User: Which surface of the target does this minibinder cover? The target is a domain-sized sequence from a DNA 3'-5' helicase of Ajellomyces capsulatus.

Target: MPELIGKYSHPDHVKQQYGVIEACLKRLLRDGKPESTLCPHPEQVRTVRRLIYGYGDTLFIARTGFGKSLILHSYSILTGRITIQLVPLTGLGEQQQRDIAEFPGARPCMITADSKRAEHSWLQSIQRGLYTHVLLSPEQALSKVFKGALMKPDFQARIGLVAIDECHLIHQWKNFRTQFAMLGQLRLLLREDIVWFGCTATASSAFI

Starting binder: MTPKEAFAKMIEMVENVDNIDFEDVEELKAEVDKLEGPKGEDAKFKFRIAANAMRHAIRLRKAKENQ

Computed backbone of the complex, before any changes:
């Protein structure tokens, strides 16, 4: 049970926080289909509440098909804040981008490389708030271009979550030691109130 | 309107989102924005979450109507 309350919540209002979040997730799950009886699992509601109210970094472990995607994708829709999704490999990032795009209202943008056109296009679009999720590698997150964007307080204020889907695969990253160190560097560049979220079907001792 | 009434209303609207439009969300926002004190600030934050969910659902409904 979370002992901390967010900036705008009081302990005697915790039940109402759960109530609002459950009602909202129910509508997102049902996608406007009046015949749907889908309900969010209590653990999904609890986890989304933790992320929204900033109770701290979260590792979510659940079997494939448990619905971790509702947690990962709904955060940005409900808060209006950007999720930075860290991906090490272009192929994995493209798959995650497609998975996010299937969630109604999610607008993912994958940053693949520093190019003249890509720099011009994606930075302007992100600064205008067009994307809910920005997918990039640890190397790209530490690039001069992205670090320059993070120096702008208005842009960093829009970021609420850093996420790693399939986080059990981190130790399989081609440049694991270097890329893992880059996560630590990125964390130092971001506001302390930004929450980090890992989700996986299995726990790995290398990740823990 | 009290913070309790605001909470009950926002839940009712989220659950009945298929029958509301953007104007209904803005009407409740105006009432919630009048709330003062710590309970008022708490209600405003809860409403922000509910409003984002409702606006999302309304946008999806209107997009489907355009096919």
């Amino acid at each position: 049970m979370p002992e901390l309350i967010g900036k705008y919540s009081h302990p005697d209002h915790v039940k109402q926080q759960y109530g609002v979040i459950e009602a909202c997730l129910k509508r997102l799950l049902r996608d406007g289909k009046p015949e749907s009886t889908l309900c969010p699992h209590p653990e999904q509601v609890r986890t989304v509440r933790r992320l929204i109210y900033g109770y701290g970094d979260t590792l979510f472990i659940a079997r494939t098909g448990f619905g971790k995607s509702l947690i990962l994708h709904s955060y940005s829709i409900l808060t209006g804040r950007i999720t930075i999704q860290l991906v090490p490999l272009t192929g994995l990032g493209e798959q995650q981008q497609r998975d996010i795009a299937e969630f109604p209202g999610a607008r993912p943008c994958m940053i693949t490389a520093d190019s003249k056109r890509a720099e011009h296009s994606w930075l302007q679009s992100i600064q205008r708030g067009l994307y809910t999720h920005v997918l990039l590698s640890p190397e790209q997150a530490l690039s001069k271009v992205f670090k320059g964007a993070l120096m702008k307080p208005d842009f960093q204020a829009r970021i609420g979550l850093v996420a790693i889907d399939e986080c059990h695969l981190i130790h399989q990253w081609k440049n694991f030691r270097t890329q893992f160190a880059m996560l630590g560097q990125l964390r130092l560049l971001l506001r302390e109130d930004i929450v980090w979220f890992g989700c996986t079907a299995t726990a790995s001792s290398a990740f823990i | 309107m009290t913070p309790k009434e605001a909470f009950a209303k926002m839940i009712e609207m989220v659950e009945n989102v298929d029958n509301i439009d953007f104007e209904d969300v803005e009407e409740l926002k105006a009432e919630v924005d009048k709330l003062e004190g710590p309970k008022g600030e708490d209600a405003k934050f809860k409403f922000r979450i509910a409003a984002n969910a409702m606006r999302h659902a309304i946008r999806l409904r209107k997009a489907k109507e355009n096919q």

Reply: It covers a mostly helical patch, with a hydrophobic center at target Val20, Cys24, Ile52, Tyr53 and Leu78. Target His13 and Gln16 lie toward one end, Arg27 and Asp31 toward the other. The binder's third helix runs across this patch, while its first helix and the following loop lie along the stretch from target Gln16 to Arg27. All structures and outcomes here are computed, and no measurement confirms which way binding changes.

User: What happens in the trial of binder aspartate 42 to serine?

Reply: It ranks higher and becomes the working design. In the third helix, Asp42 packs against target Tyr8 and His13 and hydrogen bonds to the histidine. Serine keeps that bond and the Tyr8 contact, though a few packing contacts elsewhere disappear. A small, neutral hydroxyl may supply the bond without the cost of partly burying a charge.

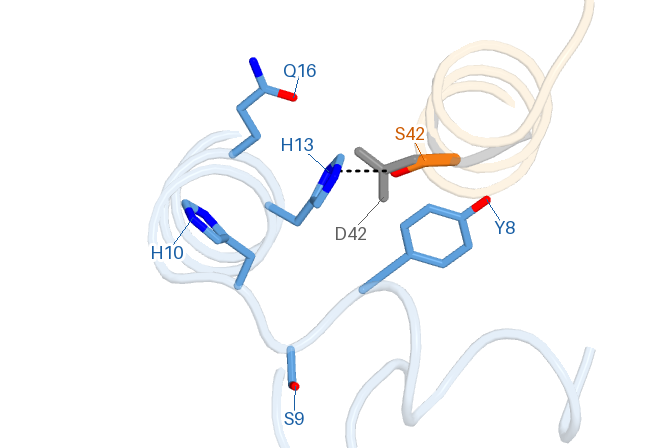
Aspartate 42 to serine near target Tyr8 and His13, with the old side chain gray, the new one orange and target residues blue. Here and below, any dashes link polar atoms that lie close in one sampled model; the text goes by what most predictions agree on, which may be fewer bonds.

User: And isoleucine 11 to threonine, in the binder's first helix?

Reply: The calculation strongly disfavors it, so it is dropped. Ile11 rests on target Val20. With threonine the binder sits elsewhere, and Thr11 meets target Phe176 and Phe180 and hydrogen bonds to Arg177. A short polar branch may suit the original site poorly, but the contacts do not explain so large a move.

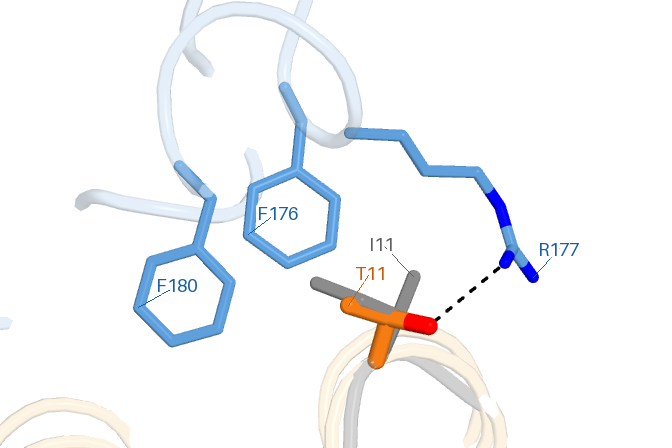
Isoleucine 11 to threonine near target Phe176, Arg177 and Phe180, with the old binder laid onto the new pose.

User: What about binder isoleucine 49 to methionine?

Reply: It ranks far lower, with no reliable placement of the binder, and is discarded. Ile49 reaches from the third helix into the hollow formed by target Val20, Ile52, Leu78 and Thr79. Methionine is also hydrophobic, but longer and unbranched, which suggests that shape matters here.

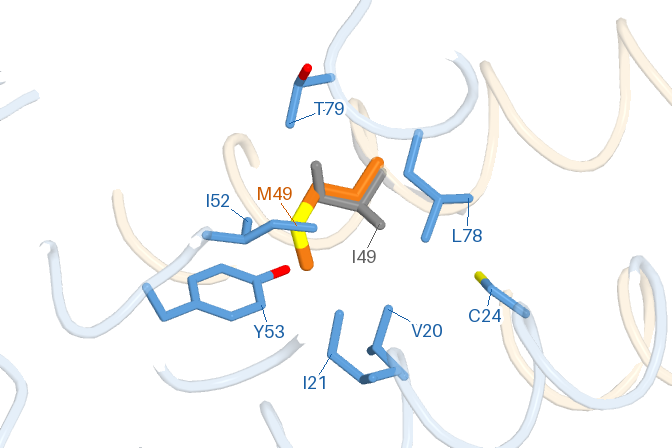
Isoleucine 49 to methionine near target Val20, Ile52, Leu78 and Thr79, with the variant laid onto the earlier pose.

User: How does binder asparagine 52 to aspartate fare?

Reply: It is predicted to be highly deleterious and is not kept. Asn52, in the third helix, packs against target Leu78 and hydrogen bonds to its backbone. Asp52 ends up against target Leu59 in a different pose. Aspartate has nearly the same shape but lacks the amide donor and adds a charge, either of which could spoil the backbone contact.

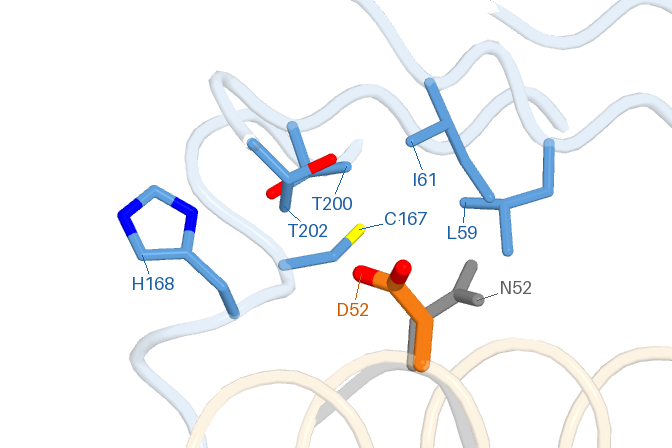
Asparagine 52 to aspartate near target Leu59 and Ile61, with the old binder laid onto the new pose.

User: Suppose binder arginine 48 to proline comes with lysine 64 to leucine?

Reply: The pair ranks much lower, yields no dependable pose and is set aside. In the working design, Arg48 touches target Met1 and lies near the like-charged Arg81, while Lys64 forms a salt bridge with target Asp31. Proline could distort the third helix, and leucine cannot form the bridge. This trial does not separate the two effects.

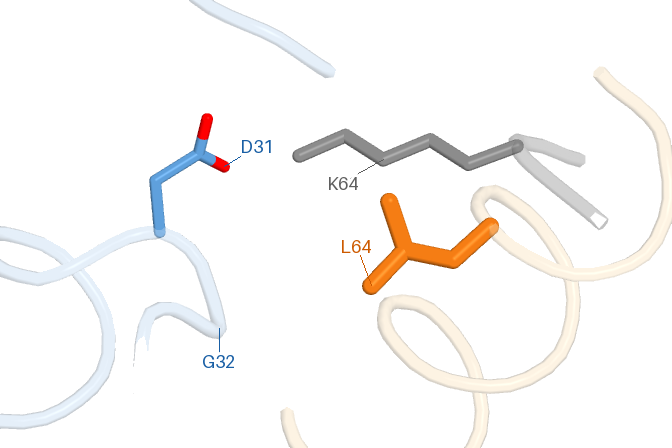
Lysine 64 to leucine near target Asp31 and Gly32, with the variant laid onto the earlier pose.

User: What of binder valine 14 to alanine with valine 17 to leucine?

Reply: These are heavily disfavored and dropped, with the binder's position left uncertain. Val14 in the first helix touches target Ala23, and Val17 in the loop leans on target Arg27. Shrinking one may leave a gap and enlarging the other may shift the loop, but neither can be singled out.

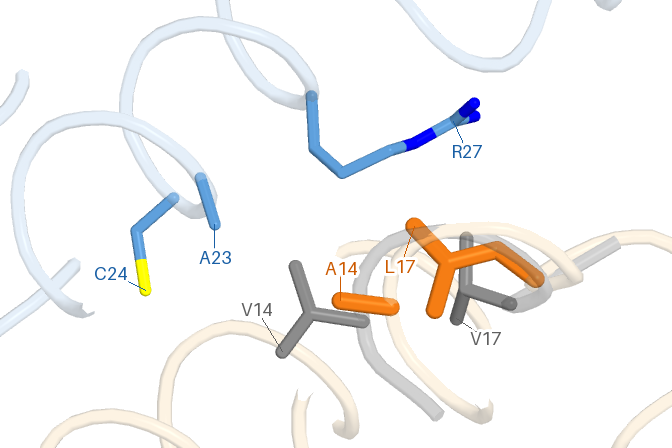
Valine 14 to alanine and valine 17 to leucine near target Ala23, Cys24 and Arg27, with the variant laid onto the earlier pose.

User: And binder alanine 57 to serine?

Reply: It ranks far higher and joins Ser42 in the working design. Ala57, in the third helix, has no consistent target contact, whereas serine hydrogen bonds to target Asp31. Binder Val14 also regains target Cys24, and binder Phe45 picks up target Leu4 and Ile52. The hydroxyl probably gives the carboxylate a partner with little added bulk, helping to seat the helix.

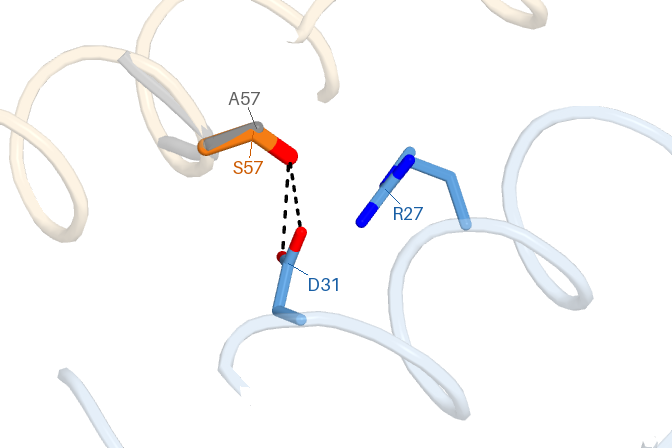
Alanine 57 to serine near target Arg27 and Asp31.

User: What comes of binder lysine 46 to methionine with histidine 56 to asparagine?

Reply: The pair is favored, and both third-helix substitutions enter the working design. Lys46 hydrogen bonds to target Gln16 and packs on it and Val20. Methionine gives up Gln16 but nestles among target Gln17, Val20, Ile21 and Tyr53. Asn56 keeps the histidine's contact with target Ile77 and loses Leu28. Binder Phe7 also shifts from target Val20 toward His13 and Gln17. An uncharged chain plausibly suits the largely hydrophobic pocket at 46, though neither substitution is tested alone.

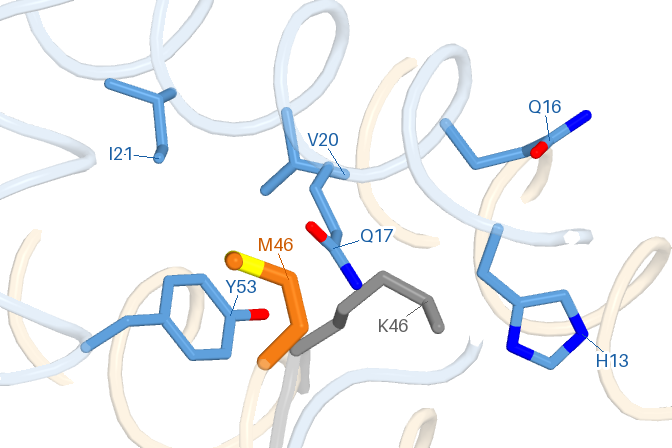
Lysine 46 to methionine near target Gln16, Gln17, Val20, Ile21 and Tyr53.

User: How about binder proline 38 to tyrosine with leucine 60 to isoleucine?

Reply: They are predicted to be neutral, so the working design stands. At the start of the third helix, Pro38 grazes target His10, and tyrosine only brushes that residue, Gly6 and Lys7. Ile60 meets target Asp31 and Pro104 just as leucine does, so little changes at either end of the helix.

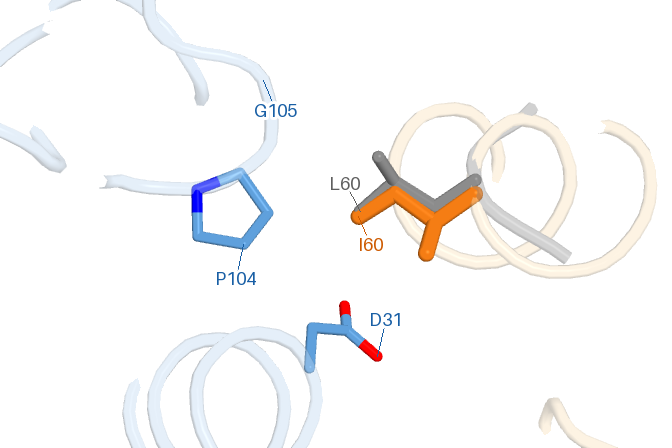
Leucine 60 to isoleucine near target Asp31, Pro104 and Gly105.

User: And binder isoleucine 11 to lysine?

Reply: It ranks about level and is not adopted. Ile11 now covers target Gly19 and Val20, and lysine keeps only Gly19. Its long stem may provide some packing while the charge reaches solvent. Isoleucine is therefore replaceable here, although threonine fared badly in an earlier working design.

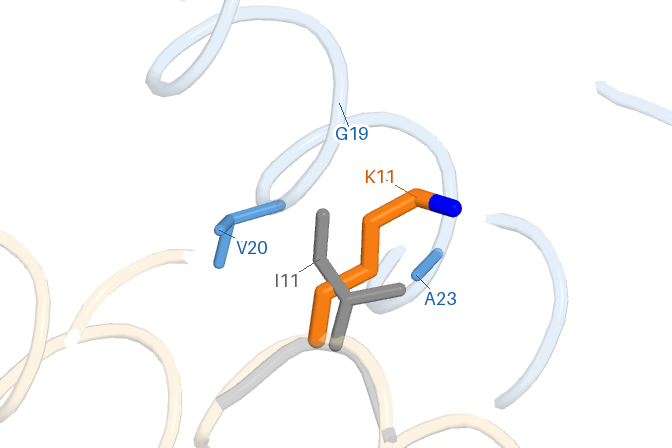
Isoleucine 11 to lysine near target Gly19, Val20 and Ala23.

User: What does binder lysine 39 to tyrosine do?

Reply: The calculation has no real preference, and lysine stays. Early in the third helix, Lys39 lies against target His10, Asp12 and His13, forming a salt bridge with Asp12. Tyrosine retains only His13. The bridge may be worth little, or new contacts elsewhere, such as binder Glu41 against target Tyr8, may compensate.

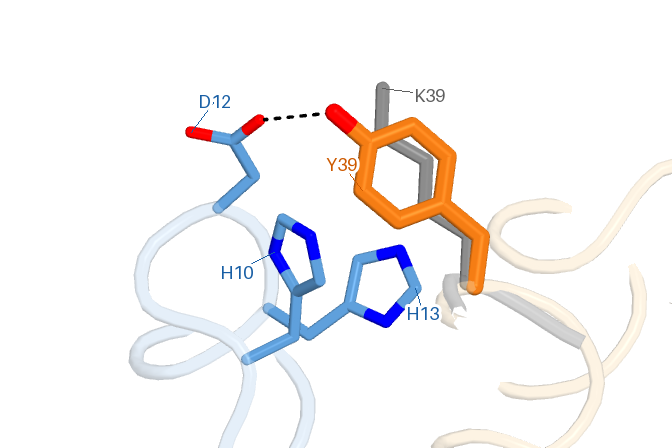
Lysine 39 to tyrosine near target His10, Asp12 and His13.

User: Consider binder valine 17 to phenylalanine with arginine 48 to tyrosine.

Reply: The ranking hardly moves, and neither is kept. Phe17 leans on target Arg27 as valine does. Arg48 only skims target Leu78, while tyrosine packs against target Thr79 and hydrogen bonds to its backbone. However, binder Asp18 loses its salt bridge to target Arg27, so gains and losses may cancel.

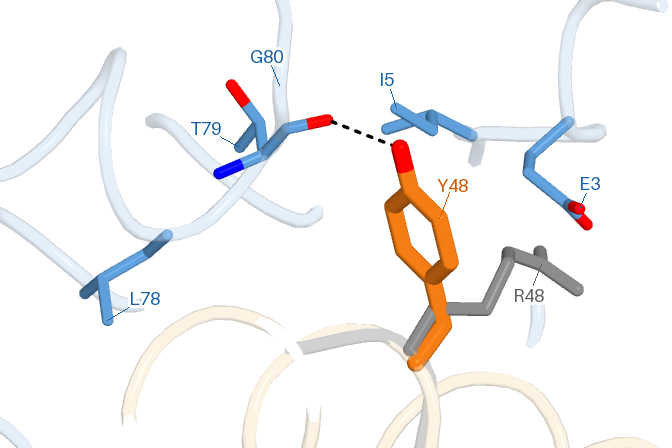
Arginine 48 to tyrosine near target Leu78, Thr79 and Gly80.

User: What about binder methionine 46 to isoleucine?

Reply: It is predicted to be neutral, and methionine remains. Isoleucine keeps target Val20, Ile21 and Tyr53 but loses Gln17, and the binder's first helix sheds a little packing. This pocket seems to accept either hydrophobic shape.

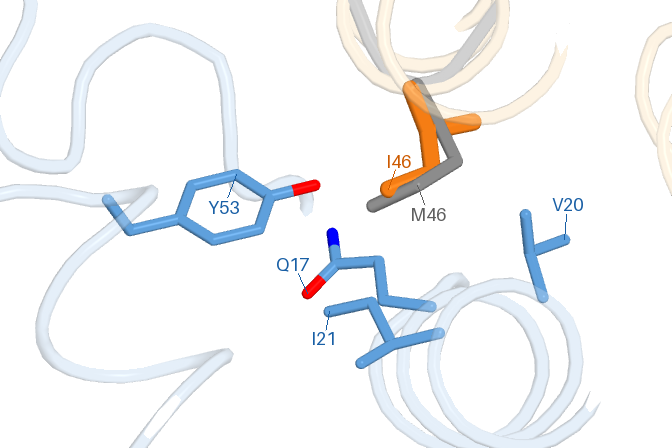
Methionine 46 to isoleucine near target Gln17, Val20, Ile21 and Tyr53.

User: And binder lysine 4 to aspartate?

Reply: It ranks much the same and is left out. Lys4, early in the first helix, packs against target His13 and Gln16. Aspartate trades that packing for a hydrogen bond to His13, so this edge appears to tolerate either charge.

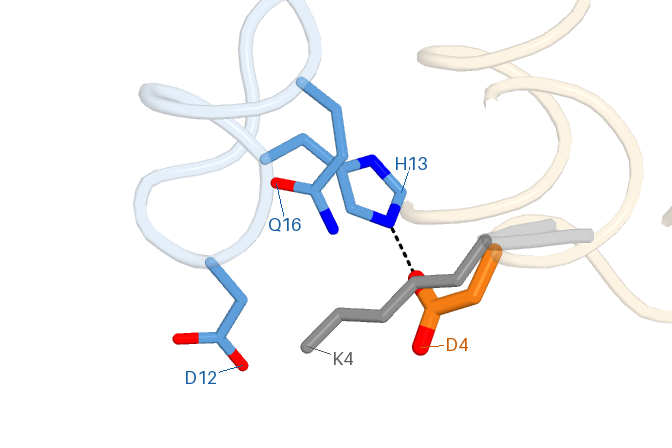
Lysine 4 to aspartate near target Asp12, His13 and Gln16.

User: How does binder glutamate 15 to arginine compare?

Reply: It is neither favored nor disfavored, so glutamate stays. Glu15, in the first helix, makes no lasting target contact. Arginine only grazes target Glu22, probably too loosely to profit from the opposite charge.

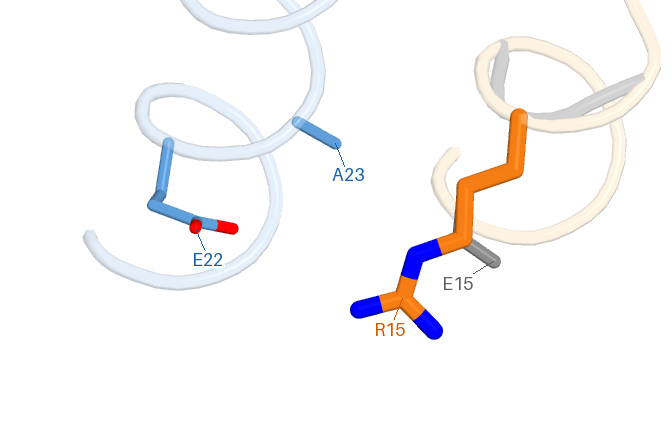
Glutamate 15 to arginine near target Glu22 and Ala23.

User: What of binder methionine 10 to isoleucine with glutamate 15 to tyrosine?

Reply: The predicted effect is neutral, and the working design is unchanged. In the first helix, Ile10 preserves methionine's contact with target Val20. Unlike glutamate, Tyr15 reaches target Ala23 and Lys26, hydrogen bonding to the lysine. The contacts do not explain why this brings no gain.

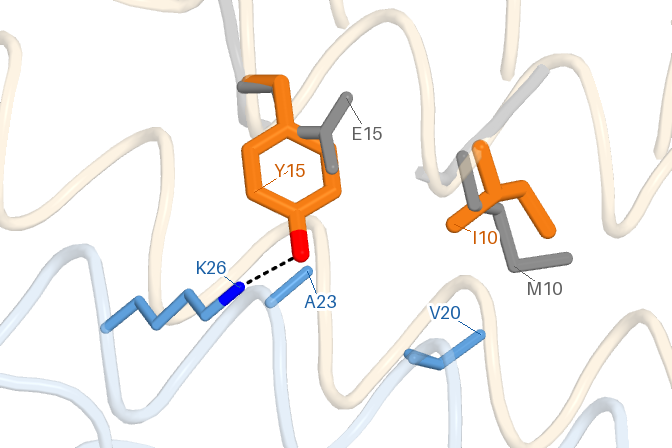
Glutamate 15 to tyrosine and methionine 10 to isoleucine near target Val20, Ala23 and Lys26.

User: And binder glutamate 15 to arginine with leucine 60 to valine?

Reply: They rank alongside the working design and are not retained. Arg15, like glutamate, finds no steady partner here. The shorter Val60 only brushes target Asp31 and Pro104, where leucine packs, suggesting that snug contact there is dispensable.

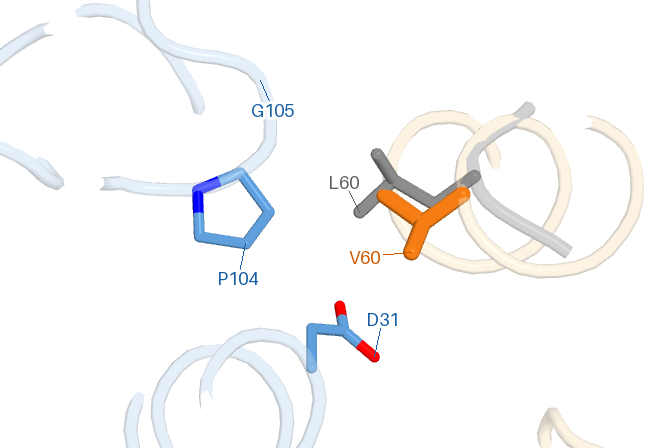
Leucine 60 to valine near target Asp31, Pro104 and Gly105.

User: What happens with binder lysine 39 to leucine?

Reply: This too is predicted to be neutral, so lysine stays. Leucine keeps target His10 and His13 but loses Asp12. Together with the tyrosine trial, this suggests that the salt bridge is optional. Binder Ser57 gains a hydrogen bond to target Arg27, as in several other neutral trials.

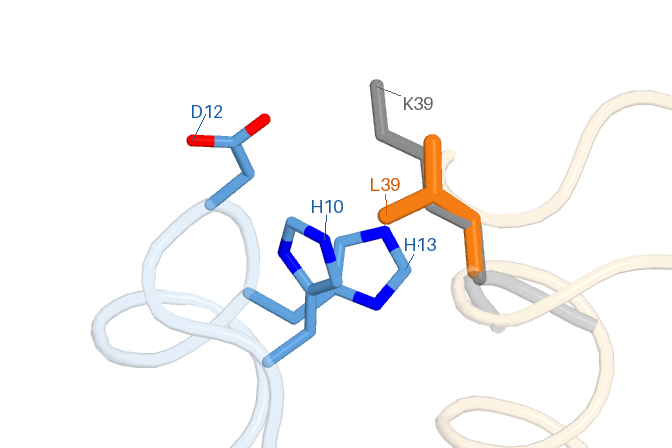
Lysine 39 to leucine near target His10, Asp12 and His13.

User: Which design is best overall?

Reply: It is the working design carrying aspartate 42 to serine, alanine 57 to serine, lysine 46 to methionine and histidine 56 to asparagine. It ranks far higher than the start, and its interface is modelled with confidence.

Final binder: MTPKEAFAKMIEMVENVDNIDFEDVEELKAEVDKLEGPKGESAKFMFRIAANAMRNSIRLRKAKENQ

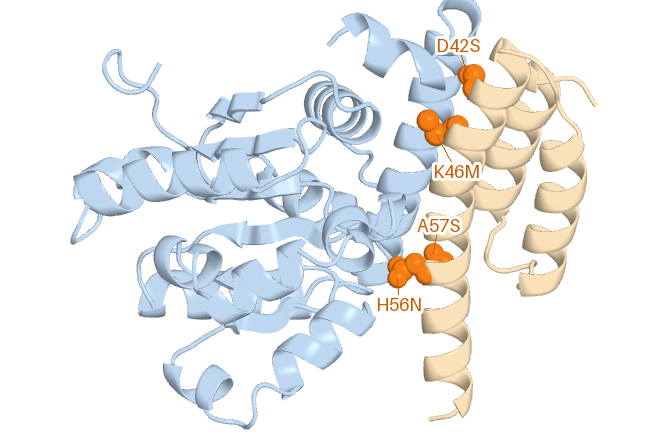
The whole final complex, with the target pale blue, the binder pale orange and side chains that differ from the start as orange spheres.

User: So what does this target want from a binder?

Reply: The predictions favor a third helix with a hydrophobic center and small polar residues on either side. In the center, binder Ile49 fits against target Ile52, Leu78 and Thr79, Phe45 covers target Tyr8, Ile52 and Tyr53, and methionine or isoleucine at 46 meets target Val20 and Ile21. Around them, binder Ser42 hydrogen bonds to target His13, Asn52 to the backbone of target Leu78, and Ser57 to target Asp31, the largest predicted gain. Binder Asn56 is favored only in combination with Met46. The first helix and loop add packing from target His13 to Arg27.

Binder positions 4, 15, 38, 39 and 60 tolerate the substitutions tried, with no predicted benefit. The calculation argues against threonine at 11, methionine at 49 and aspartate at 52, and against pairing Pro48 with Leu64 or Ala14 with Leu17. Even substitutions that look conservative can cost the binder its predicted pose.